User: The target is an ACB domain-containing protein: MSLDNRFQKVADEIRRLKTKPDDEDLLEIYGLYKQATMGDINRDRSLLSIEDLKGRAKWEAWHLMKGIKQDEAKEQYIYKAQKLIEEIGLK
The starting binder is a nanobody, numbered sequentially: QVQLQESGGGLVQAGGSLRLSCVASGRGVSSYSMVWFRQAPGKERKFVAAIIGGFIFYAESVKGRFTISRDNAKNTVHLQMNSLKPEDTAVYYCHSFRVLDEDGYWGKGTQVTVSS

A model of the two together, with the target as the first chain:
Amino acid sequence: MSLDNRFQKVADEIRRLKTKPDDEDLLEIYGLYKQATMGDINRDRSLLSIEDLKGRAKWEAWHLMKGIKQDEAKEQYIYKAQKLIEEIGLK
Amino acid sequence: QVQLQESGGGLVQAGGSLRLSCVASGRGVSSYSMVWFRQAPGKERKFVAAIIGGFIFYAESVKGRFTISRDNAKNTVHLQMNSLKPEDTAVYYCHSFRVLDEDGYWGKGTQVTVSS
């Protein structure tokens, strides 16, 4: 199975987790997903509201992955996603 | 369900320090993000400091003076407030949420009063 097929398979499976992951795990997998699909972050932070704080945390999670090549981000995403699937289970 | 209780407020002279605590019941602090807000009379509630999924943020007006920290063993988030100014006078609220949830929880608040 190709890297892209393995990546898409776990990305689909993550949507079927029995329960939501902790915020730390969620933000890590979010950042890896964005790095894997879009590469380095290319937008400014936002401020001022609770939704802005969530957006800022997502921004930081993606920014933390800056410099990781997209294929490597796919591999790291697959690894992290599979661990979450083992720990939480699928619907 | 998360219930939140703030403590540690009071009256303090300018230049002094206070340590606020927010105790969460029913869940571990590491599962939820925690934010401190404050509200002066007649003003909008304003962001102060946050721990969101391991990331820490501060409002510009408190950077270098306030420190947010988490004690997972006690399900408690703290706000250490140093070099207090009269402008820091407000009711301080803790707010807890998960990044994917639309709803969150608010504490009842603790009054901080900084006199000249």
Where do they meet?

Expert: On a mostly helical surface of the target, comprising K20 through L27 and I50 through L64. The binder's CDR2 lies against target L27, L53 and R56 through L64, while CDR3 reaches K20, D23, L26, I50 and K54. Every structure and binding outcome here is computed, and none is measured.

User: Would G53L+F97P+V99L help or hurt the interaction?

Expert: It is predicted to hurt badly. Originally, CDR2's G53 skims target D23, E24 and L27, while in CDR3, F97 rests against target I50 and K54, and V99 meets D23 and L26. The variant has no reliable placement. Proline may distort CDR3, but these replacements cannot be judged separately.

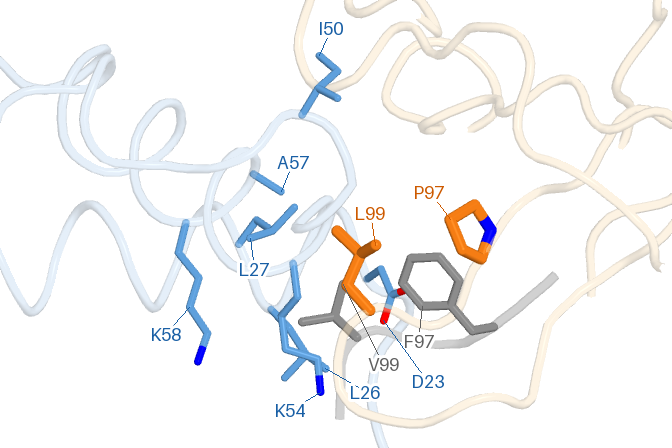
V99L and F97P near target D23, L26, I50 and K54, with old side chains gray, new ones orange and target residues blue. Here and below, any dashes link polar atoms that lie close in one sampled model; only those that persist from model to model count as bonds in the text.

User: How does Y32F+G53L+F97L fare against the best design so far?

Expert: Far worse in the prediction, again without a dependable pose. CDR1's Y32, which only grazes target D23, loses its hydroxyl, and F97 loses its ring. G53L recurs, making it a suspect, though an unproven one.

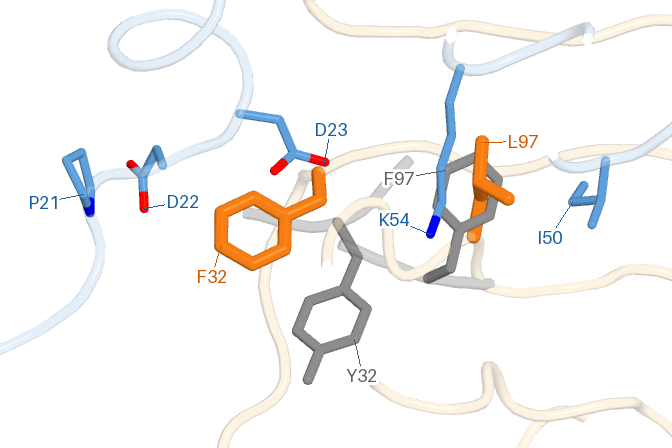
F97L and Y32F, laid onto the earlier design's pose, near target D23, I50 and K54.

User: What happens to affinity with S31D+I52V+G53S?

Expert: Predicted affinity falls sharply, and the binder's position becomes uncertain. CDR1's S31 borders target D22 and D23, which could repel an aspartate. In CDR2, valine shortens the side chain touching target L53 and A57, and G53 is replaced again.

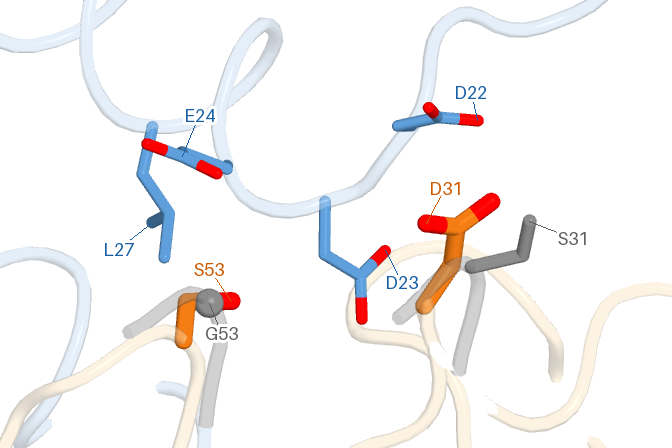
S31D and G53S near target D22, D23, E24 and L27.

User: Explain what G53P does to binding.

Expert: It severely impairs modelled binding, leaving no trustworthy pose. Since glycine makes little contact here, I infer that its flexibility or small size helps CDR2 settle beside target D23, E24 and L27.

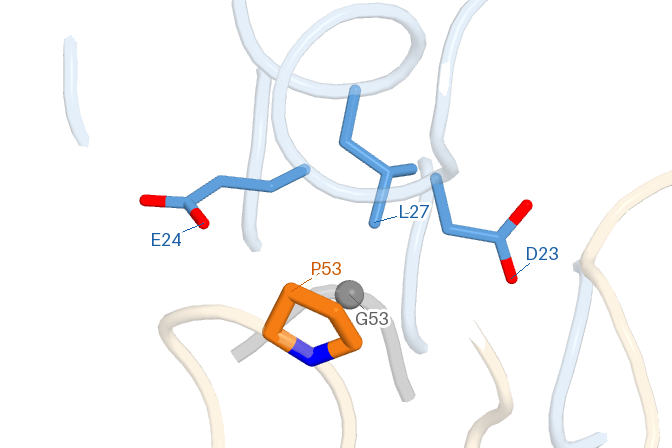
G53P beside target D23, E24 and L27.

User: Would G53R+R98E+L100F help or hurt?

Expert: It is expected to hurt. The binder's R53 finds a salt bridge with target E24, so a large residue can fit there. In CDR3, R98 hydrogen bonds to the backbone of target K20 and P21, whereas E98 pairs with K20 but sits near the like-charged D23. F100 trades leucine's contact with target K20 for L27, Y30 and K58. The binder's S33 loses its bond to target D23, and F55 loses L27 and A61, perhaps outweighing the gains.

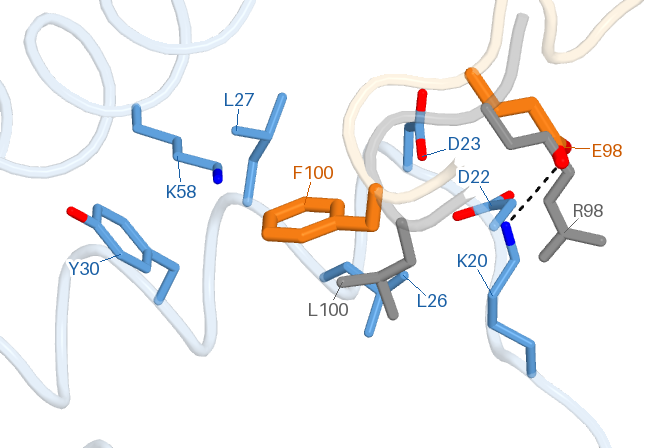
L100F and R98E near target K20, D23, L26, L27, Y30 and K58.

User: How does S31R compare with the best design so far?

Expert: It fares about equally in the prediction. Arginine turns serine's slight touch into packing against target D22 and a backbone hydrogen bond with D23. However, the binder's R98 loses its bond to target K20, possibly cancelling the benefit. The starting design stays.

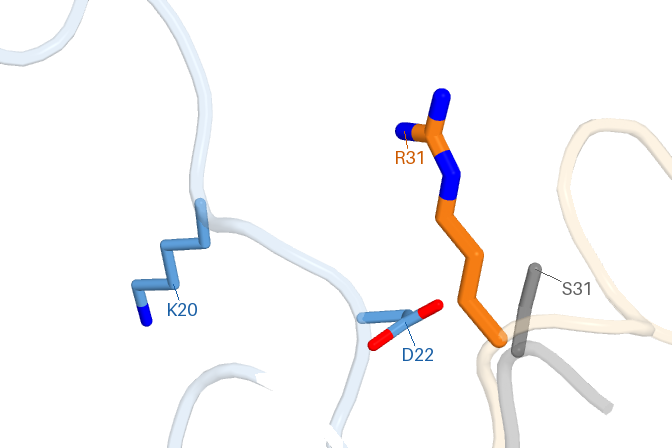
S31R near target K20 and D22.

User: What happens to affinity with F57N+R98K+L100P?

Expert: Computed affinity drops steeply, with no credible pose. Asparagine removes the CDR2 ring lying across target R56, A57 and E60. In CDR3, lysine replaces the arginine bonded to the target's backbone, and proline replaces the leucine against target K20 and L26. Any of these could contribute.

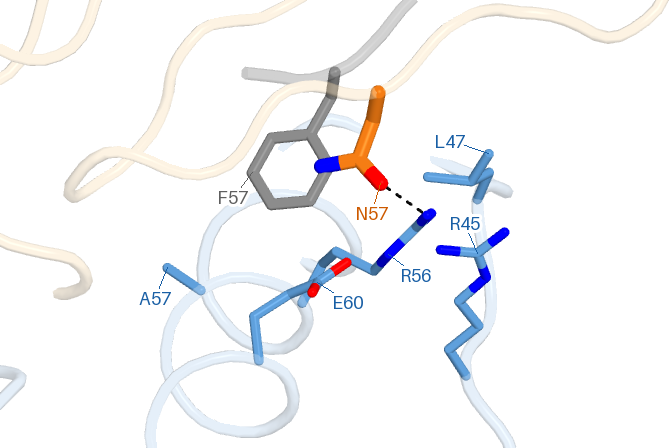
F57N near target R56, A57 and E60.

User: Explain what S31R+Y32R+G54R does to binding.

Expert: It enhances predicted binding and becomes the best design so far. The binder's R31 now forms a salt bridge with target D22, and V99 gains a backbone bond to target K54. R32 and CDR2's R54 remain peripheral, like their predecessors, near target D23 and E24 respectively. Positive charge plausibly suits this acidic patch, although S31R alone makes little difference.

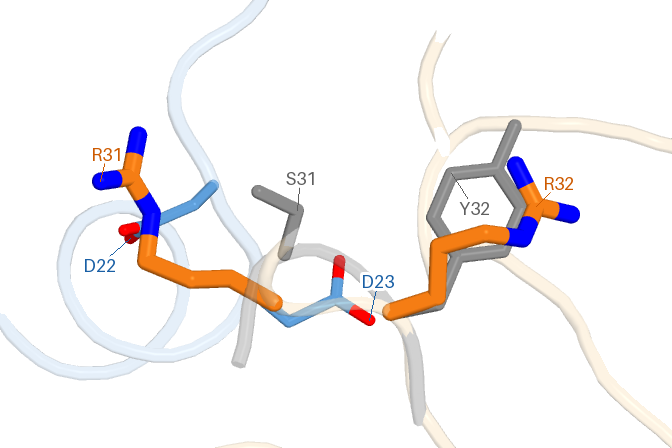
S31R and Y32R near target D22 and D23.

User: Would adding V35P+F97D+L100F help or hurt?

Expert: Hurt, according to the prediction. At the end of CDR1, P35 keeps valine's contact with target L53. D97 swaps packing for a salt bridge with target K54, and F100 again leaves target K20 for L27, Y30 and K58. The binder's V99 shifts, losing target L26 and its bond to K54. New salt bridges apparently cannot offset the rearrangement.

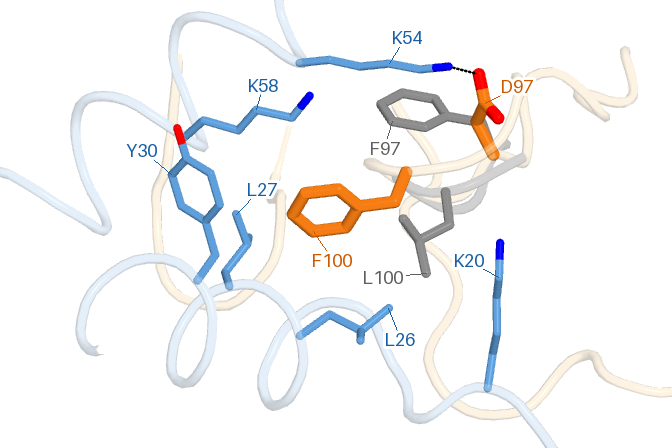
L100F and F97D near target K20, L26, L27, Y30, K54 and K58.

User: How does I52A+R54Y+F57I fare against the best design so far?

Expert: Much worse, as modelled. All three lie in CDR2. A52 loses target L53 and scarcely reaches A57, while I57 keeps target R56 but loses A57 and E60. Y54 leans against target E24 more than arginine does, but without the positive charge. Thinner packing along the helix is a likely cause.

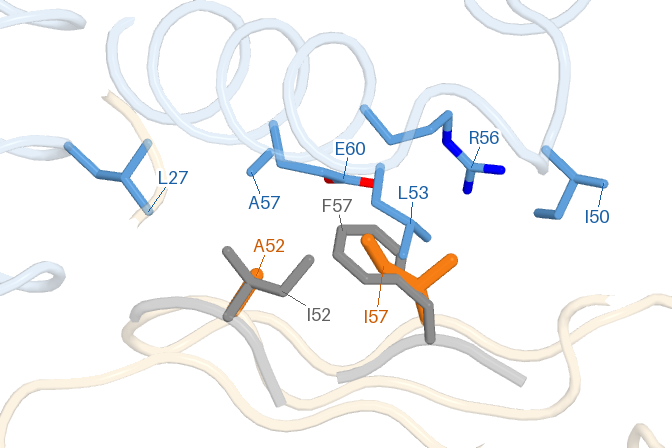
F57I and I52A near target L53, R56, A57 and E60.

User: What happens to affinity with F57Y?

Expert: Predicted affinity falls a long way. Tyrosine keeps target R56 and hydrogen bonds to E60, but gives up phenylalanine's packing against A57 and E60. The binder's V99 also loses its bond to target K54. This spot seems to need the plain ring's close fit more than a polar partner.

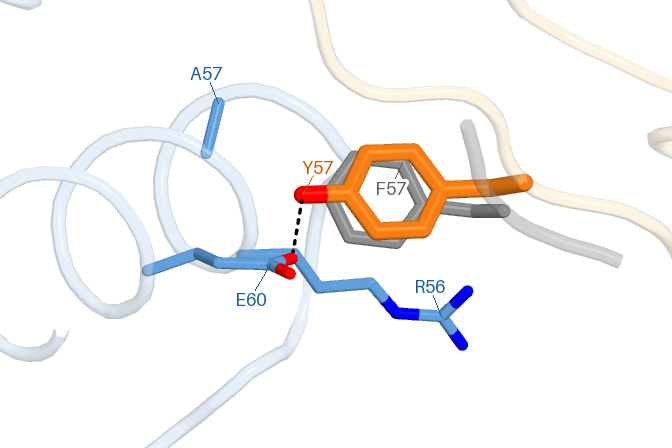
F57Y against target R56, A57 and E60.

User: Explain what F57K+F97V+D101N does to binding.

Expert: It greatly impairs computed binding, and no convincing pose emerges. Lysine replaces the ring beside the positive target R56, valine shrinks the side chain against target K54, and asparagine removes the CDR3 charge that pairs with target K20.

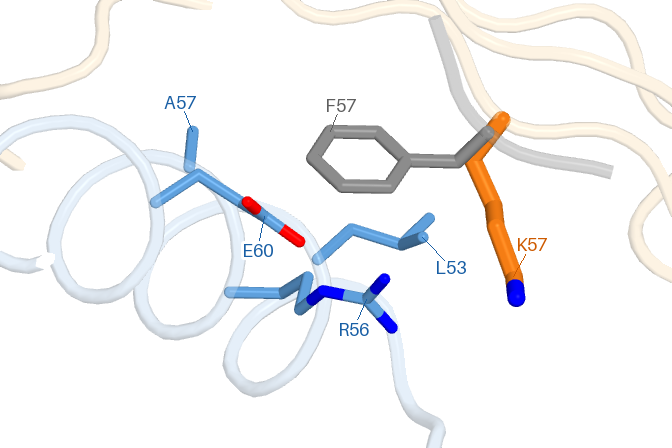
F57K near target L53, R56, A57 and E60.

User: Would D101N alone help or hurt?

Expert: It is predicted to hurt, though less than that combination. Asparagine retains the backbone bond to target K54 but loses the salt bridge with K20. With the shape almost unchanged, the charge is probably what matters.

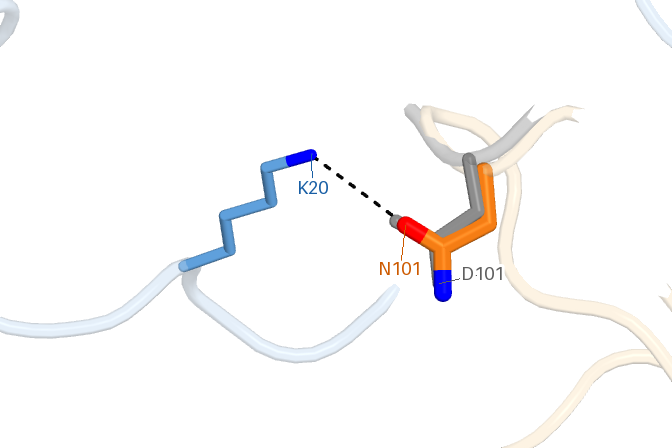
D101N beside target K20.

User: How does R98S+L100A+E102K compare with the best design so far?

Expert: It fares better in the prediction and is carried forward. In CDR3, R98 by now only brushes the target, whereas S98 hydrogen bonds to target D23. A100 keeps target K20 but releases L26, and K102 just reaches target K54, where glutamate has no steady contact. The binder's R31 gains a backbone bond with target D23, while V99 loses its bond to K54. Smaller side chains may seat the loop better, but no single replacement can take the credit.

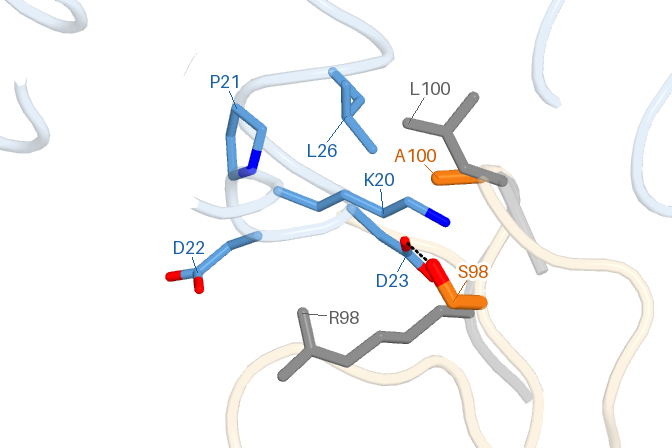
R98S and L100A near target K20, D23 and L26.

User: What happens to affinity with F97I?

Expert: Predicted affinity rises, and the replacement is kept. Isoleucine lies against target K54 just as phenylalanine does. The binder's S98 exchanges its bond to target D23 for a backbone bond to K54, F55 gains target L64, and V99 loses L26. These mixed shifts do not clearly explain the gain.

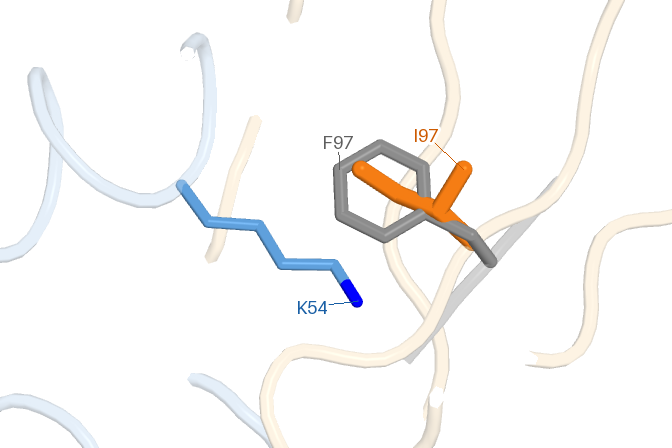
F97I beside target K54.

User: Explain what V35T+R54K+D101R does to binding.

Expert: It impairs modelled binding. The binder's T35 still touches target L53, and its K54 still touches target E24. R101 keeps the backbone bond to target K54 and stays against K20, but a like charge replaces the salt bridge. That fits the D101N result, though the other replacements may contribute.

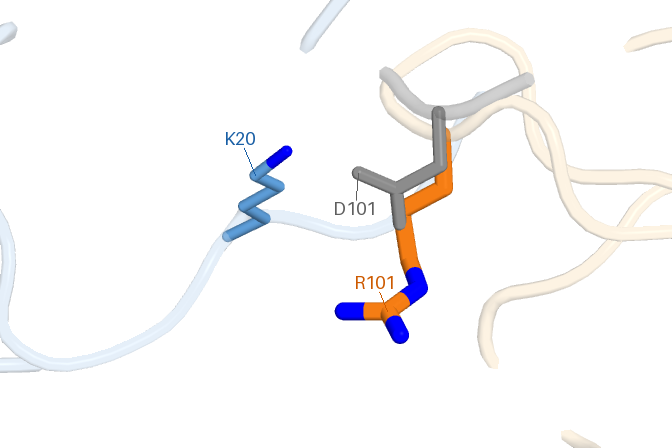
D101R beside target K20.

User: Which design is best overall?

Expert: The one carrying S31R+Y32R+G54R+F97I+R98S+L100A+E102K, predicted to bind far better than the start, with a confidently modelled interface: QVQLQESGGGLVQAGGSLRLSCVASGRGVSRRSMVWFRQAPGKERKFVAAIIGRFIFYAESVKGRFTISRDNAKNTVHLQMNSLKPEDTAVYYCHSISVADKDGYWGKGTQVTVSS

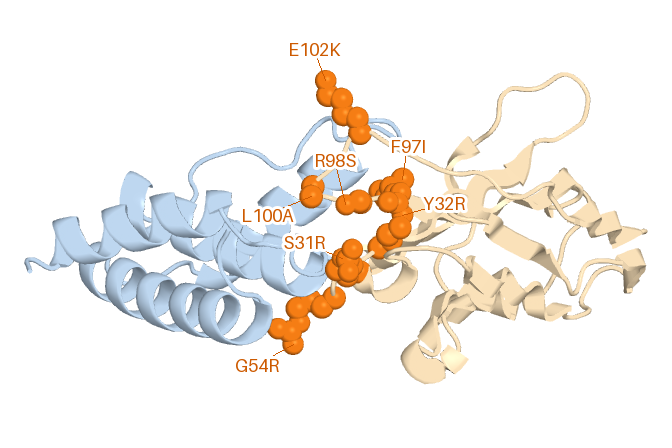
The final complex, with the target pale blue, the binder pale orange and side chains differing from the start as orange spheres.

User: What does this target want from a binder?

Expert: The predictions favor nonpolar cover along its helical face. The binder's F57 lies over target R56, A57 and E60, F55 spans L27, A61 and L64, and I52 meets L53 and A57. Binder V35 and the framework's F37 and F47 cover target I50 and L53.

Around target D22 to E24, they favor arginines at binder positions 31, 32 and 54 as a group, with S33 and V99 hydrogen bonding to D23. CDR3 does best with isoleucine at 97 against target K54, small residues at 98 and 100 together with K102, and a negative D101 facing target K20.

They disfavor removing that charge or replacing G53 or F57, even with tyrosine at 57. Designs with phenylalanine at 100 or an added proline also do worse, though mostly in combinations. A new salt bridge or hydrogen bond is no guarantee of better predicted binding, especially when existing packing is lost.